# Designing a minibinder against an intradiol dioxygenase domain protein

The target is an intradiol ring-cleavage dioxygenase domain-containing protein from Gammaproteobacteria: MPAWNRRQFVQACLGAFAALQVSRVRALPDGRSACRLSAEQTEGPYYLDRALLRQDITEGKPGLPLSLQFEVLDARTCRPLAGAALEIWHCDAQGAYSGFGGMGGPGMPPPLGPPPGDAPHGPPPRGDRSPGGHPPMSHPTDQLTFLRGVQIANARGHVTFRSIFPGYYAGRCNHIHLKLHVGGQTADGHYRGGHTVHTGQLFFTEADSLAAMVLPAYQRHGLERMTLERDNVYTTQHGEQSIATLMPTNGDVPRIARLTLAIDPTQQSREGS

The starting binder has 76 residues: GLTKKELKKMLKKLNKEYDKEWKEYSKNSKGYDYDWWDDDDYDPDKESKKKTKKSLKKLNEMLDKMREIYELMQKL

Folding the sequences together gives this model.
């Protein structure tokens, strides 16, 4: 089959997109409209509170240009939630997260948890492997900031980012992490304060991920990709509610991934762990 | 028709062209913004906007060609 033209891509996406759209709005018993509250997903080990206010998060990292287009709604009313701060972070095409590249550069899996104990001849620190315990959060190994950013929802609840299609590393499918905050302030190019109302992840269809992975930037590390249906976060934390389909373009704009999030600004996120 | 070896050679050439054009895009797109809801783009520097859109067209076309080549290779 030749490369997909724009029309073929739109037809394939409309079926899945239409099914997702049916669940966005439901009527209340008294005739009021509400949106389905978006499911939360785990924060994971690579969140860093850099809080940089910026639309372009690429910092020159190569990949498939991707315009991320979010709509943020108050789930109680299904109306735009202006002023909400949307924060995103994701790995580069090689699977590396900024802040966690200390193992030797792009394509290395990020380290898990704190560094090993002070003795290279000793066992790993016990806190990382305690029975029944949670893995500790990762510690940064550098000061890099690529592919992290915050944007403020406008009067229509819209947020945009300019990024690249995320890569992957062992154990996860392609995904983008997100947090929504309310009640904070912007100062000196940063977002500060407020509280976190939602922690989640954005997923892609297998077709869209495979289509992006043909580019060499995503192939150089040699790791096998985890499929969407095998990803534990996707399958156990309602990831099907946050699939963004790559929308077709007229050829001279970036590929677009769009997601609508409905949150309750009065709730506290269970934080992503 | 084309052999699998010829298709791999075409992919290698397209990969080099993609990397070159991506660098041009990254350089020129610093101020570029696209609003899907209004189908409108903007860059305060008109020349940078032109270069960015030209690069995006080339990058999108090259991705489509690479996908076509991969599909042909799976038939062989």
């Amino acid at each position: 089959m030749p490369a997909w033209n724009r029309r073929q891509f739109v037809q394939a996406c409309l079926g899945a997109f239409a099914a997702l759209q049916v669940s966005r709005v439901r009527a209340l018993p008294d005739g009021r409209s509400a949106c389905r509250l978006s499911a939360e997903q785990t924060e994971g080990p690579y969140y860093l509170d850099r809080a940089l206010l910026r639309q372009d998060i690429t910092e020159g990292k190569p990949g498939l240009p991707l315009s991320l287009q979010f709509e943020v709604l108050d789930a109680r009313t299904c109306r735009p939630l202006a002023g909400a701060a949307l924060e995103i972070w994701h790995c580069d095409a090689q699977g590396a997260y900024s802040g966690f590249g200390g193992m030797g550069g792009p394509g290395m899996p990020p380290p898990l948890g704190p560094p090993p104990g002070d003795a290279p001849h000793g066992p790993p620190p016990r806190g990382d492997r305690s029975p029944g315990g949670h893995p500790p959060m990762s510690h940064p190994t550098d000061q890099l900031t690529f592919l992290r950013g915050v944007q403020i929802a406008n009067a229509r609840g819209h947020v945009t980012f300019r990024s690249i299609f995320p890569g992957y590393y062992a154990g996860r499918c392609n995904h983008i992490h997100l947090k929504l905050h309310v009640g904070g302030q912007t100062a000196d190019g940063h977002y500060r304060g407020g509280h976190t109302v939602h922690t989640g992840q954005l997923f892609f269809t297998e077709a869209d991920s495979l289509a992006a992975m043909v580019l060499p930037a995503y192939q150089r590390h040699g790791l096998e990709r985890m499929t969407l249906e095998r990803d534990n976060v996707y399958t156990t934390q309602h990831g099907e509610q946050s699939i963004a389909t790559l929308m077709p373009t007229n050829g001279d704009v970036p590929r677009i991934a769009r997601l609508t999030l409905a949150i309750d600004p009065t709730q506290q996120s269970r934080e992503g762990s | 028709g084309l052999t699998k070896k010829e298709l791999k050679k075409m992919l290698k050439k397209l990969n080099k062209e993609y990397d070159k054009e991506w660098k041009e895009y990254s350089k020129n797109s610093k101020g570029y913004d696209y609003d899907w809801w209004d189908d409108d783009d903007y860059d305060p520097d008109k020349e940078s906007k032109k270069k960015t859109k030209k690069s995006l067209k080339k990058l999108n076309e090259m991705l489509d060609k690479m996908r076509e080549i991969y599909e042909l290779m799976q038939k062989l």

The site includes the target's G60–P65 stretch, its G251–P254 loop, strands bearing Q69 and R162, and a nonpolar patch around L215. The binder meets it with two helices and the segment between them.

All structures and outcomes here are computed, and none has been checked by experiment. Each design mutates the template, the best binder so far. Mutations are always in the binder, and target residues are marked as such.

## Design 1

Problem: What do D19E, Y25Q and K30D do to the starting binder?

Solution: Predicted affinity falls sharply. In the template, Y25 rests against target P65 and hydrogen-bonds to target R162, while D19 and K30 are peripheral. Losing the tyrosine may be responsible, but the variant cannot be placed reliably, so its contacts are unknown.

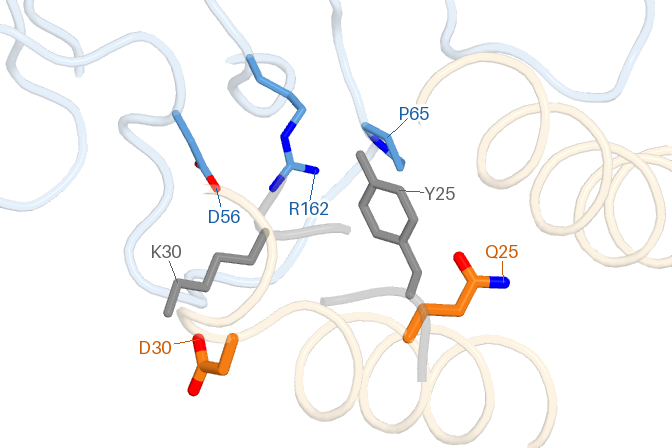
Y25Q and K30D overlaid on the template's pose near target D56, P65 and R162, with old side chains gray, new ones orange and target residues blue. Here and below, any dashes link polar atoms that lie close in one sampled model; the discussion ignores those that don't recur across predictions.

## Design 2

Problem: How does the binder fare with N15S, Y32M and K57R?

Solution: It is predicted to bind much worse. Position 32 trades contact with target P254 for a backbone hydrogen bond to target R162, which loses its bond to binder Y25. S15 still meets target P216, and R57 keeps target G251 but leaves D252. The lost ring against proline is one plausible cost.

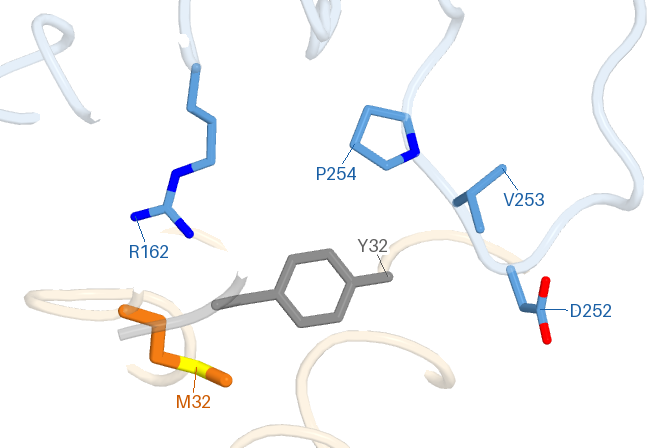
Y32M beside target R162 and D252–P254.

## Design 3

Problem: What follows from W22R, D33N and N60T?

Solution: Computed binding goes far down, leaving no dependable arrangement. The template's W22 covers target G60–G63, P65 and I164, and N60 hydrogen-bonds to the backbone of target G251 and V253. Arginine probably replaces the broad ring poorly, and threonine may not reach that backbone.

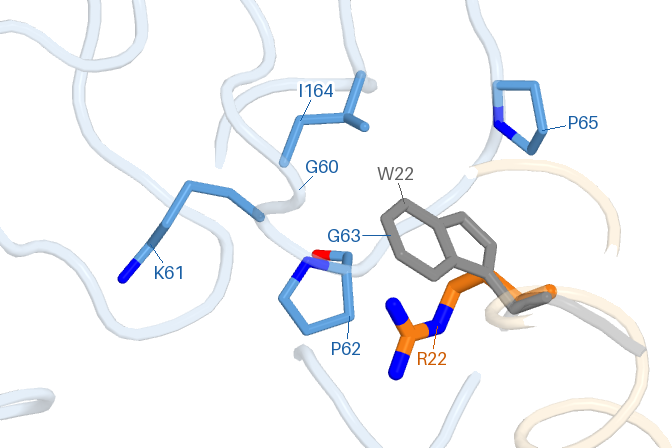
W22R overlaid on the template's pose, with target G60–G63, P65 and I164.

## Design 4

Problem: How do Y18M, W36D and E71K compare with the template?

Solution: Predicted affinity is about unchanged, and the template stays. M18 loses the hydrogen bond to target G63 but meets target V214 and L215, while K71 grazes target A207. D36 gives up tryptophan's contacts with target Q69, M247, I256 and R258. That ring may be dispensable, though a different pose clouds the comparison.

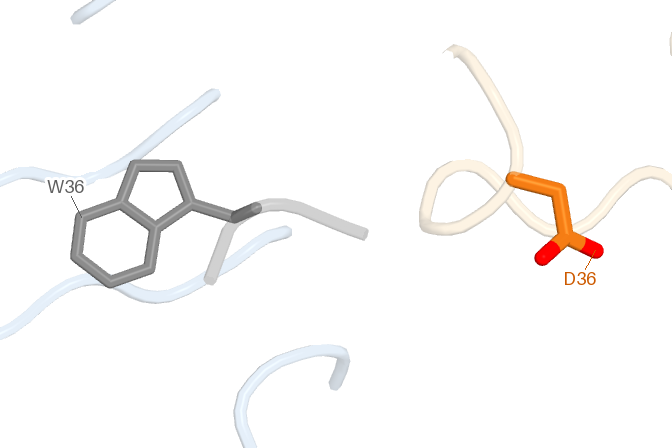
W36D, with the old binder overlaid on the new pose.

## Design 5

Problem: What is the effect of D64T, M66N and R67N?

Solution: They are predicted to weaken binding. T64 loses the salt bridge to target R255, and N66 only brushes target L215, where methionine sits in the template. A new hydrogen bond from N67 to the backbone of target A211 apparently does not compensate.

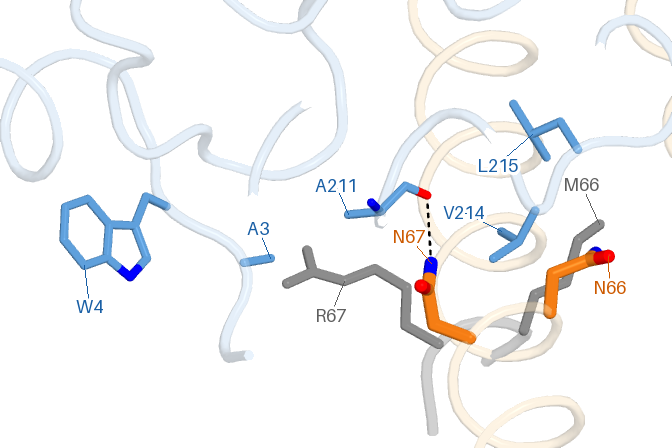
R67N and M66N near target A211, V214 and L215.

## Design 6

Problem: What happens with D33N, W36G and L63T?

Solution: Predicted affinity rises, and this becomes the template. G36 sheds the tryptophan contacts and forms a backbone hydrogen bond to target R258. N33 loses its hydrogen bond to target Q55, while T63 still meets target L64 and L215. Elsewhere, Y18 gains target P216 and Y34 gains target S67. Glycine's flexibility may help the loop settle, but no mutation is tested alone.

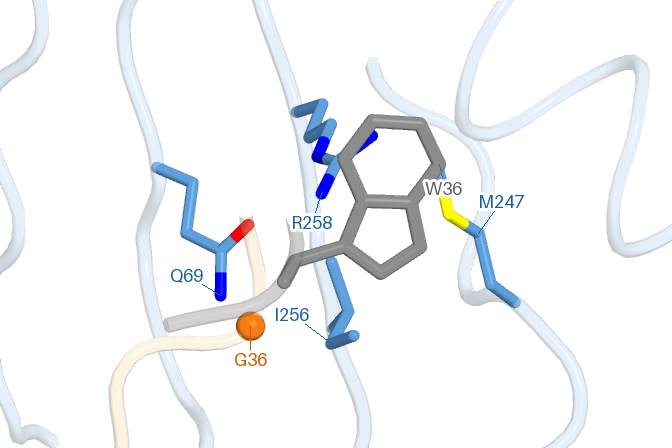
W36G with target Q69, M247, I256 and R258.

## Design 7

Problem: How does the new template respond to N15R, Y32E and D64W?

Solution: By the model, it is far less likely to bind and has no reliable placement. D64W removes the acid paired with target R255, Y32E swaps the ring against target P254 for a charge, and N15R alters a contact with target P216. Any could contribute.

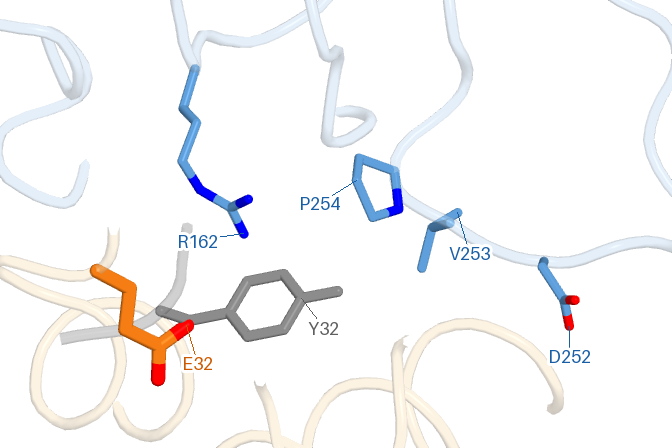
Y32E near target R162 and D252–P254.

## Design 8

Problem: What comes of G36D, K53F and M66R?

Solution: Computed binding drops steeply, and the binder's position becomes uncertain. F53 cannot keep lysine's salt bridge to target D252, R66 puts a charge where methionine meets target L215, and D36 restricts the loop more than glycine. Their separate costs are unknown.

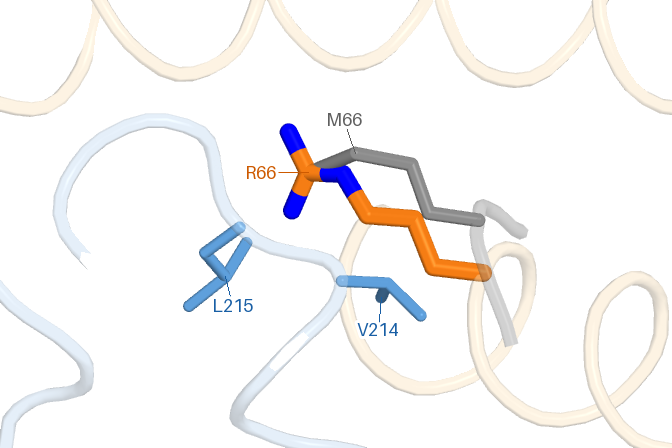
M66R beside target V214 and L215.

## Design 9

Problem: Where do L56A, R67K and Y70F take predicted affinity?

Solution: It falls. L56 nestles among target P65, D252, V253 and P254, whereas A56 reaches only V253, probably leaving a gap. K67 only skims target A211, and F70 retains target V214. Binder Y25 and S29 also lose hydrogen bonds to target R162.

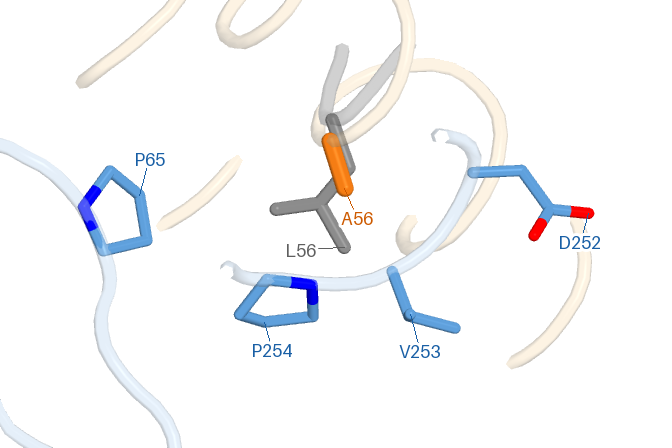
L56A among target P65 and D252–P254.

## Design 10

Problem: What do Y32M, Y34V and K57R do together?

Solution: They are predicted to weaken binding greatly. V34 loses tyrosine's contacts with target S67, V253, P254 and I256, and M32 also leaves target P254. The salt bridge to target D252 passes from K53 to R57. Uncovering this largely nonpolar surface is a likely cost.

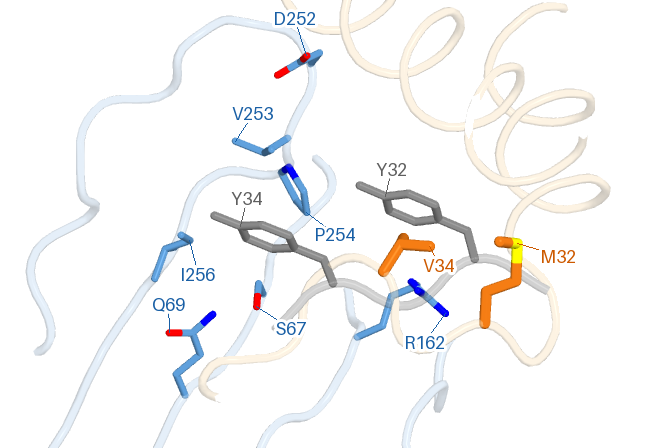
Y34V and Y32M with target S67, R162, V253, P254 and I256.

## Design 11

Problem: How does a design with K57E, M66A and Y70E perform?

Solution: Computed binding stays roughly level, and the template is kept. E57 loses the backbone hydrogen bond to target G251, A66 scarcely reaches target L215, and E70 still meets target V214. These positions seem tolerant, although a new bond from binder N15 to the backbone of target V214 may offset losses.

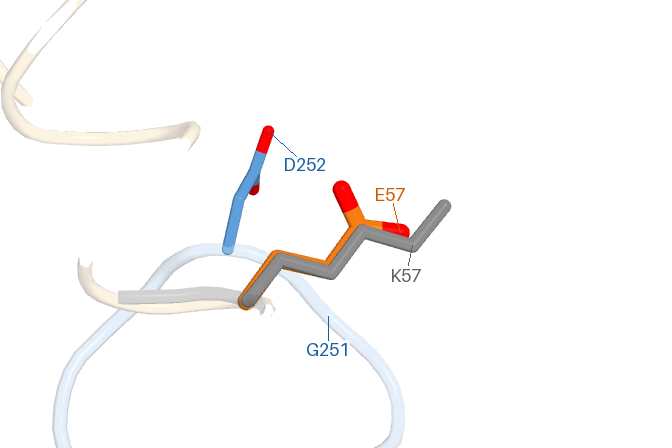
K57E beside target G251 and D252.

## Design 12

Problem: What results from W22Y, Y34P and D38E?

Solution: The design is predicted to bind far worse. Y22 gains a hydrogen bond to the backbone of target K61 but loses target G63 and I164. P34 loses target S67 and I256, and E38 lacks the salt bridge to target R156. Smaller rings may cover the site less well, and the pose also shifts.

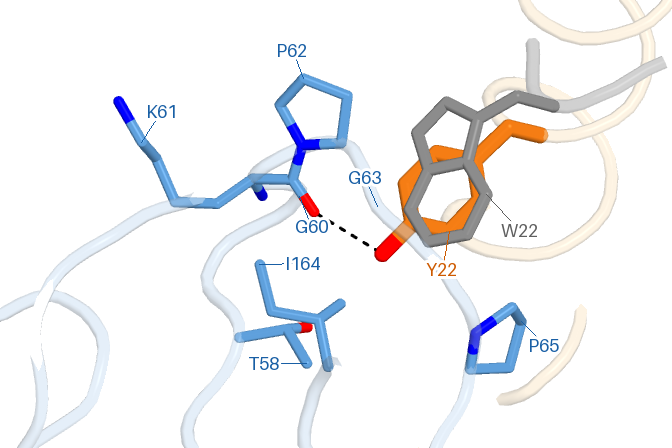
W22Y with target G60–G63, P65 and I164.

## Design 13

Problem: What is the outcome of N15Q, D19E and Y34F?

Solution: Computed binding goes up, making this the template. Q15 adds a hydrogen bond to the backbone of target V214, perhaps through its longer reach, while E19 stays against target P216. F34 keeps tyrosine's contacts, suggesting that the hydroxyl is unnecessary. Binder R67 also gains a salt bridge to target D208. The credit belongs to the set.

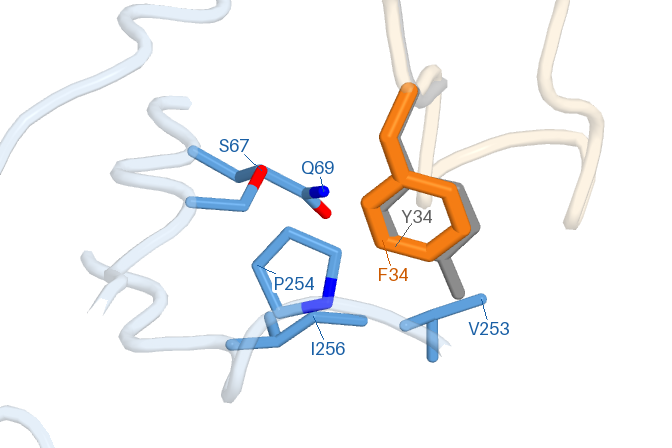
Y34F among target S67, Q69, V253, P254 and I256.

## Design 14

Problem: How do K57R, R67L and E68A affect this template?

Solution: Predicted affinity falls. L67 keeps target A211 but cannot pair with target D208. R57 again gains a salt bridge to target D252 as K53 loses one, and binder Y32 and F34 lose target P254 and I256, respectively. Position 68 has no lasting contact either way, so the other mutations seem likelier causes.

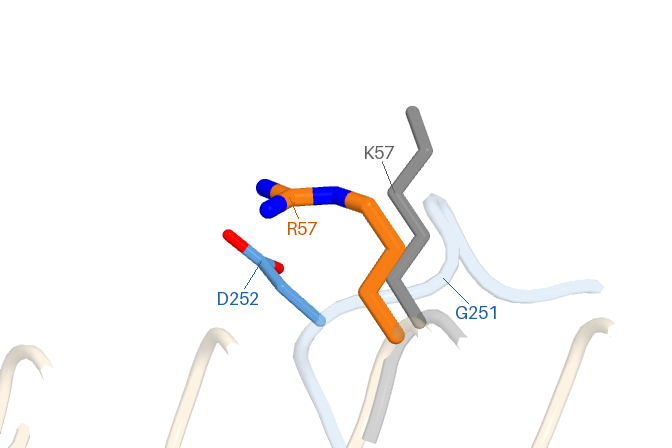
K57R beside target G251 and D252.

## Design 15

Problem: What changes with S29W, F34M and L59F?

Solution: The model finds binding much less likely and gives no trustworthy placement. Bulky W29 replaces a serine that hydrogen-bonds to target R162, and M34 removes the ring against target V253, P254 and I256. F59 enlarges a residue that only grazes target P65. Crowding and lost packing are both possible.

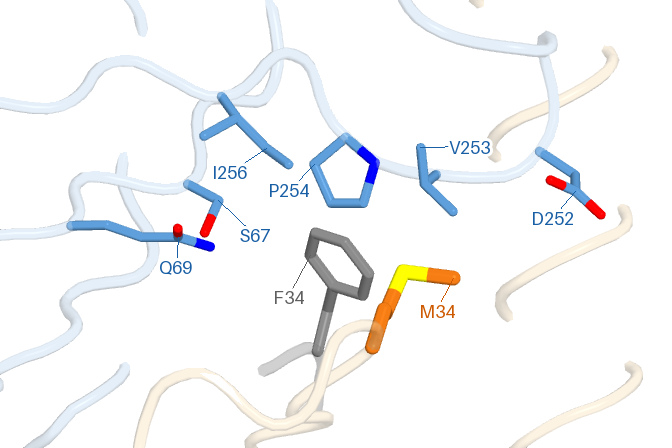
F34M near target S67, V253, P254 and I256.

## What the target wants

The best binder is design 13: GLTKKELKKMLKKLQKEYEKEWKEYSKNSKGYNFDGWDDDDYDPDKESKKKTKKSLKKLNEMTDKMREIYELMQKL

It carries D33N, W36G and L63T, followed by N15Q, D19E and Y34F, and is predicted to bind far better than the start.

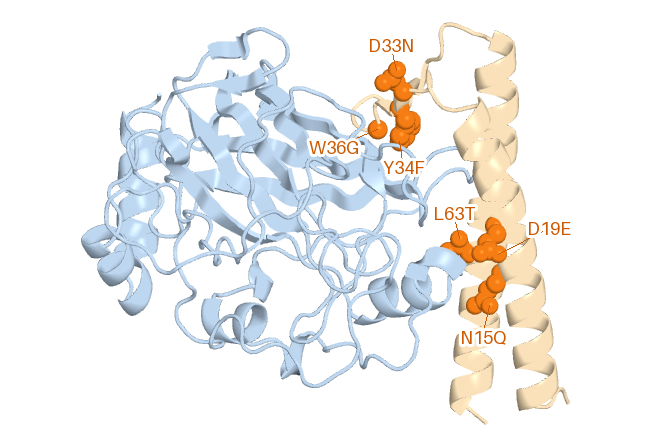
The final complex, with the target pale blue, the binder pale orange and side chains that differ from the start as orange spheres.

Because mutations come in groups, preferences at single positions are inferences. The predictions favor an aromatic and nonpolar core: W22 over target P62–P65, Y25 against target P65, Y32 against target P254, phenylalanine or tyrosine at 34 by target V253 and I256, and L56 between target P65 and P254.

Around that core, they favor matched polar partners: small S29 for target R162, N60 for the backbone of target G251 and V253, and Q15 for that of target V214. Acidic D38 and D64 pair with target R156 and R255, and basic K53 and R67 with target D252 and D208. Glycine suits position 36. W37 lies across the target strands, but its importance is untested.

Positions 18, 66 and 70 appear to tolerate some substitutions. The predictions disfavor designs that strip rings from the core, shorten L56, break these salt bridges or put arginine at 57.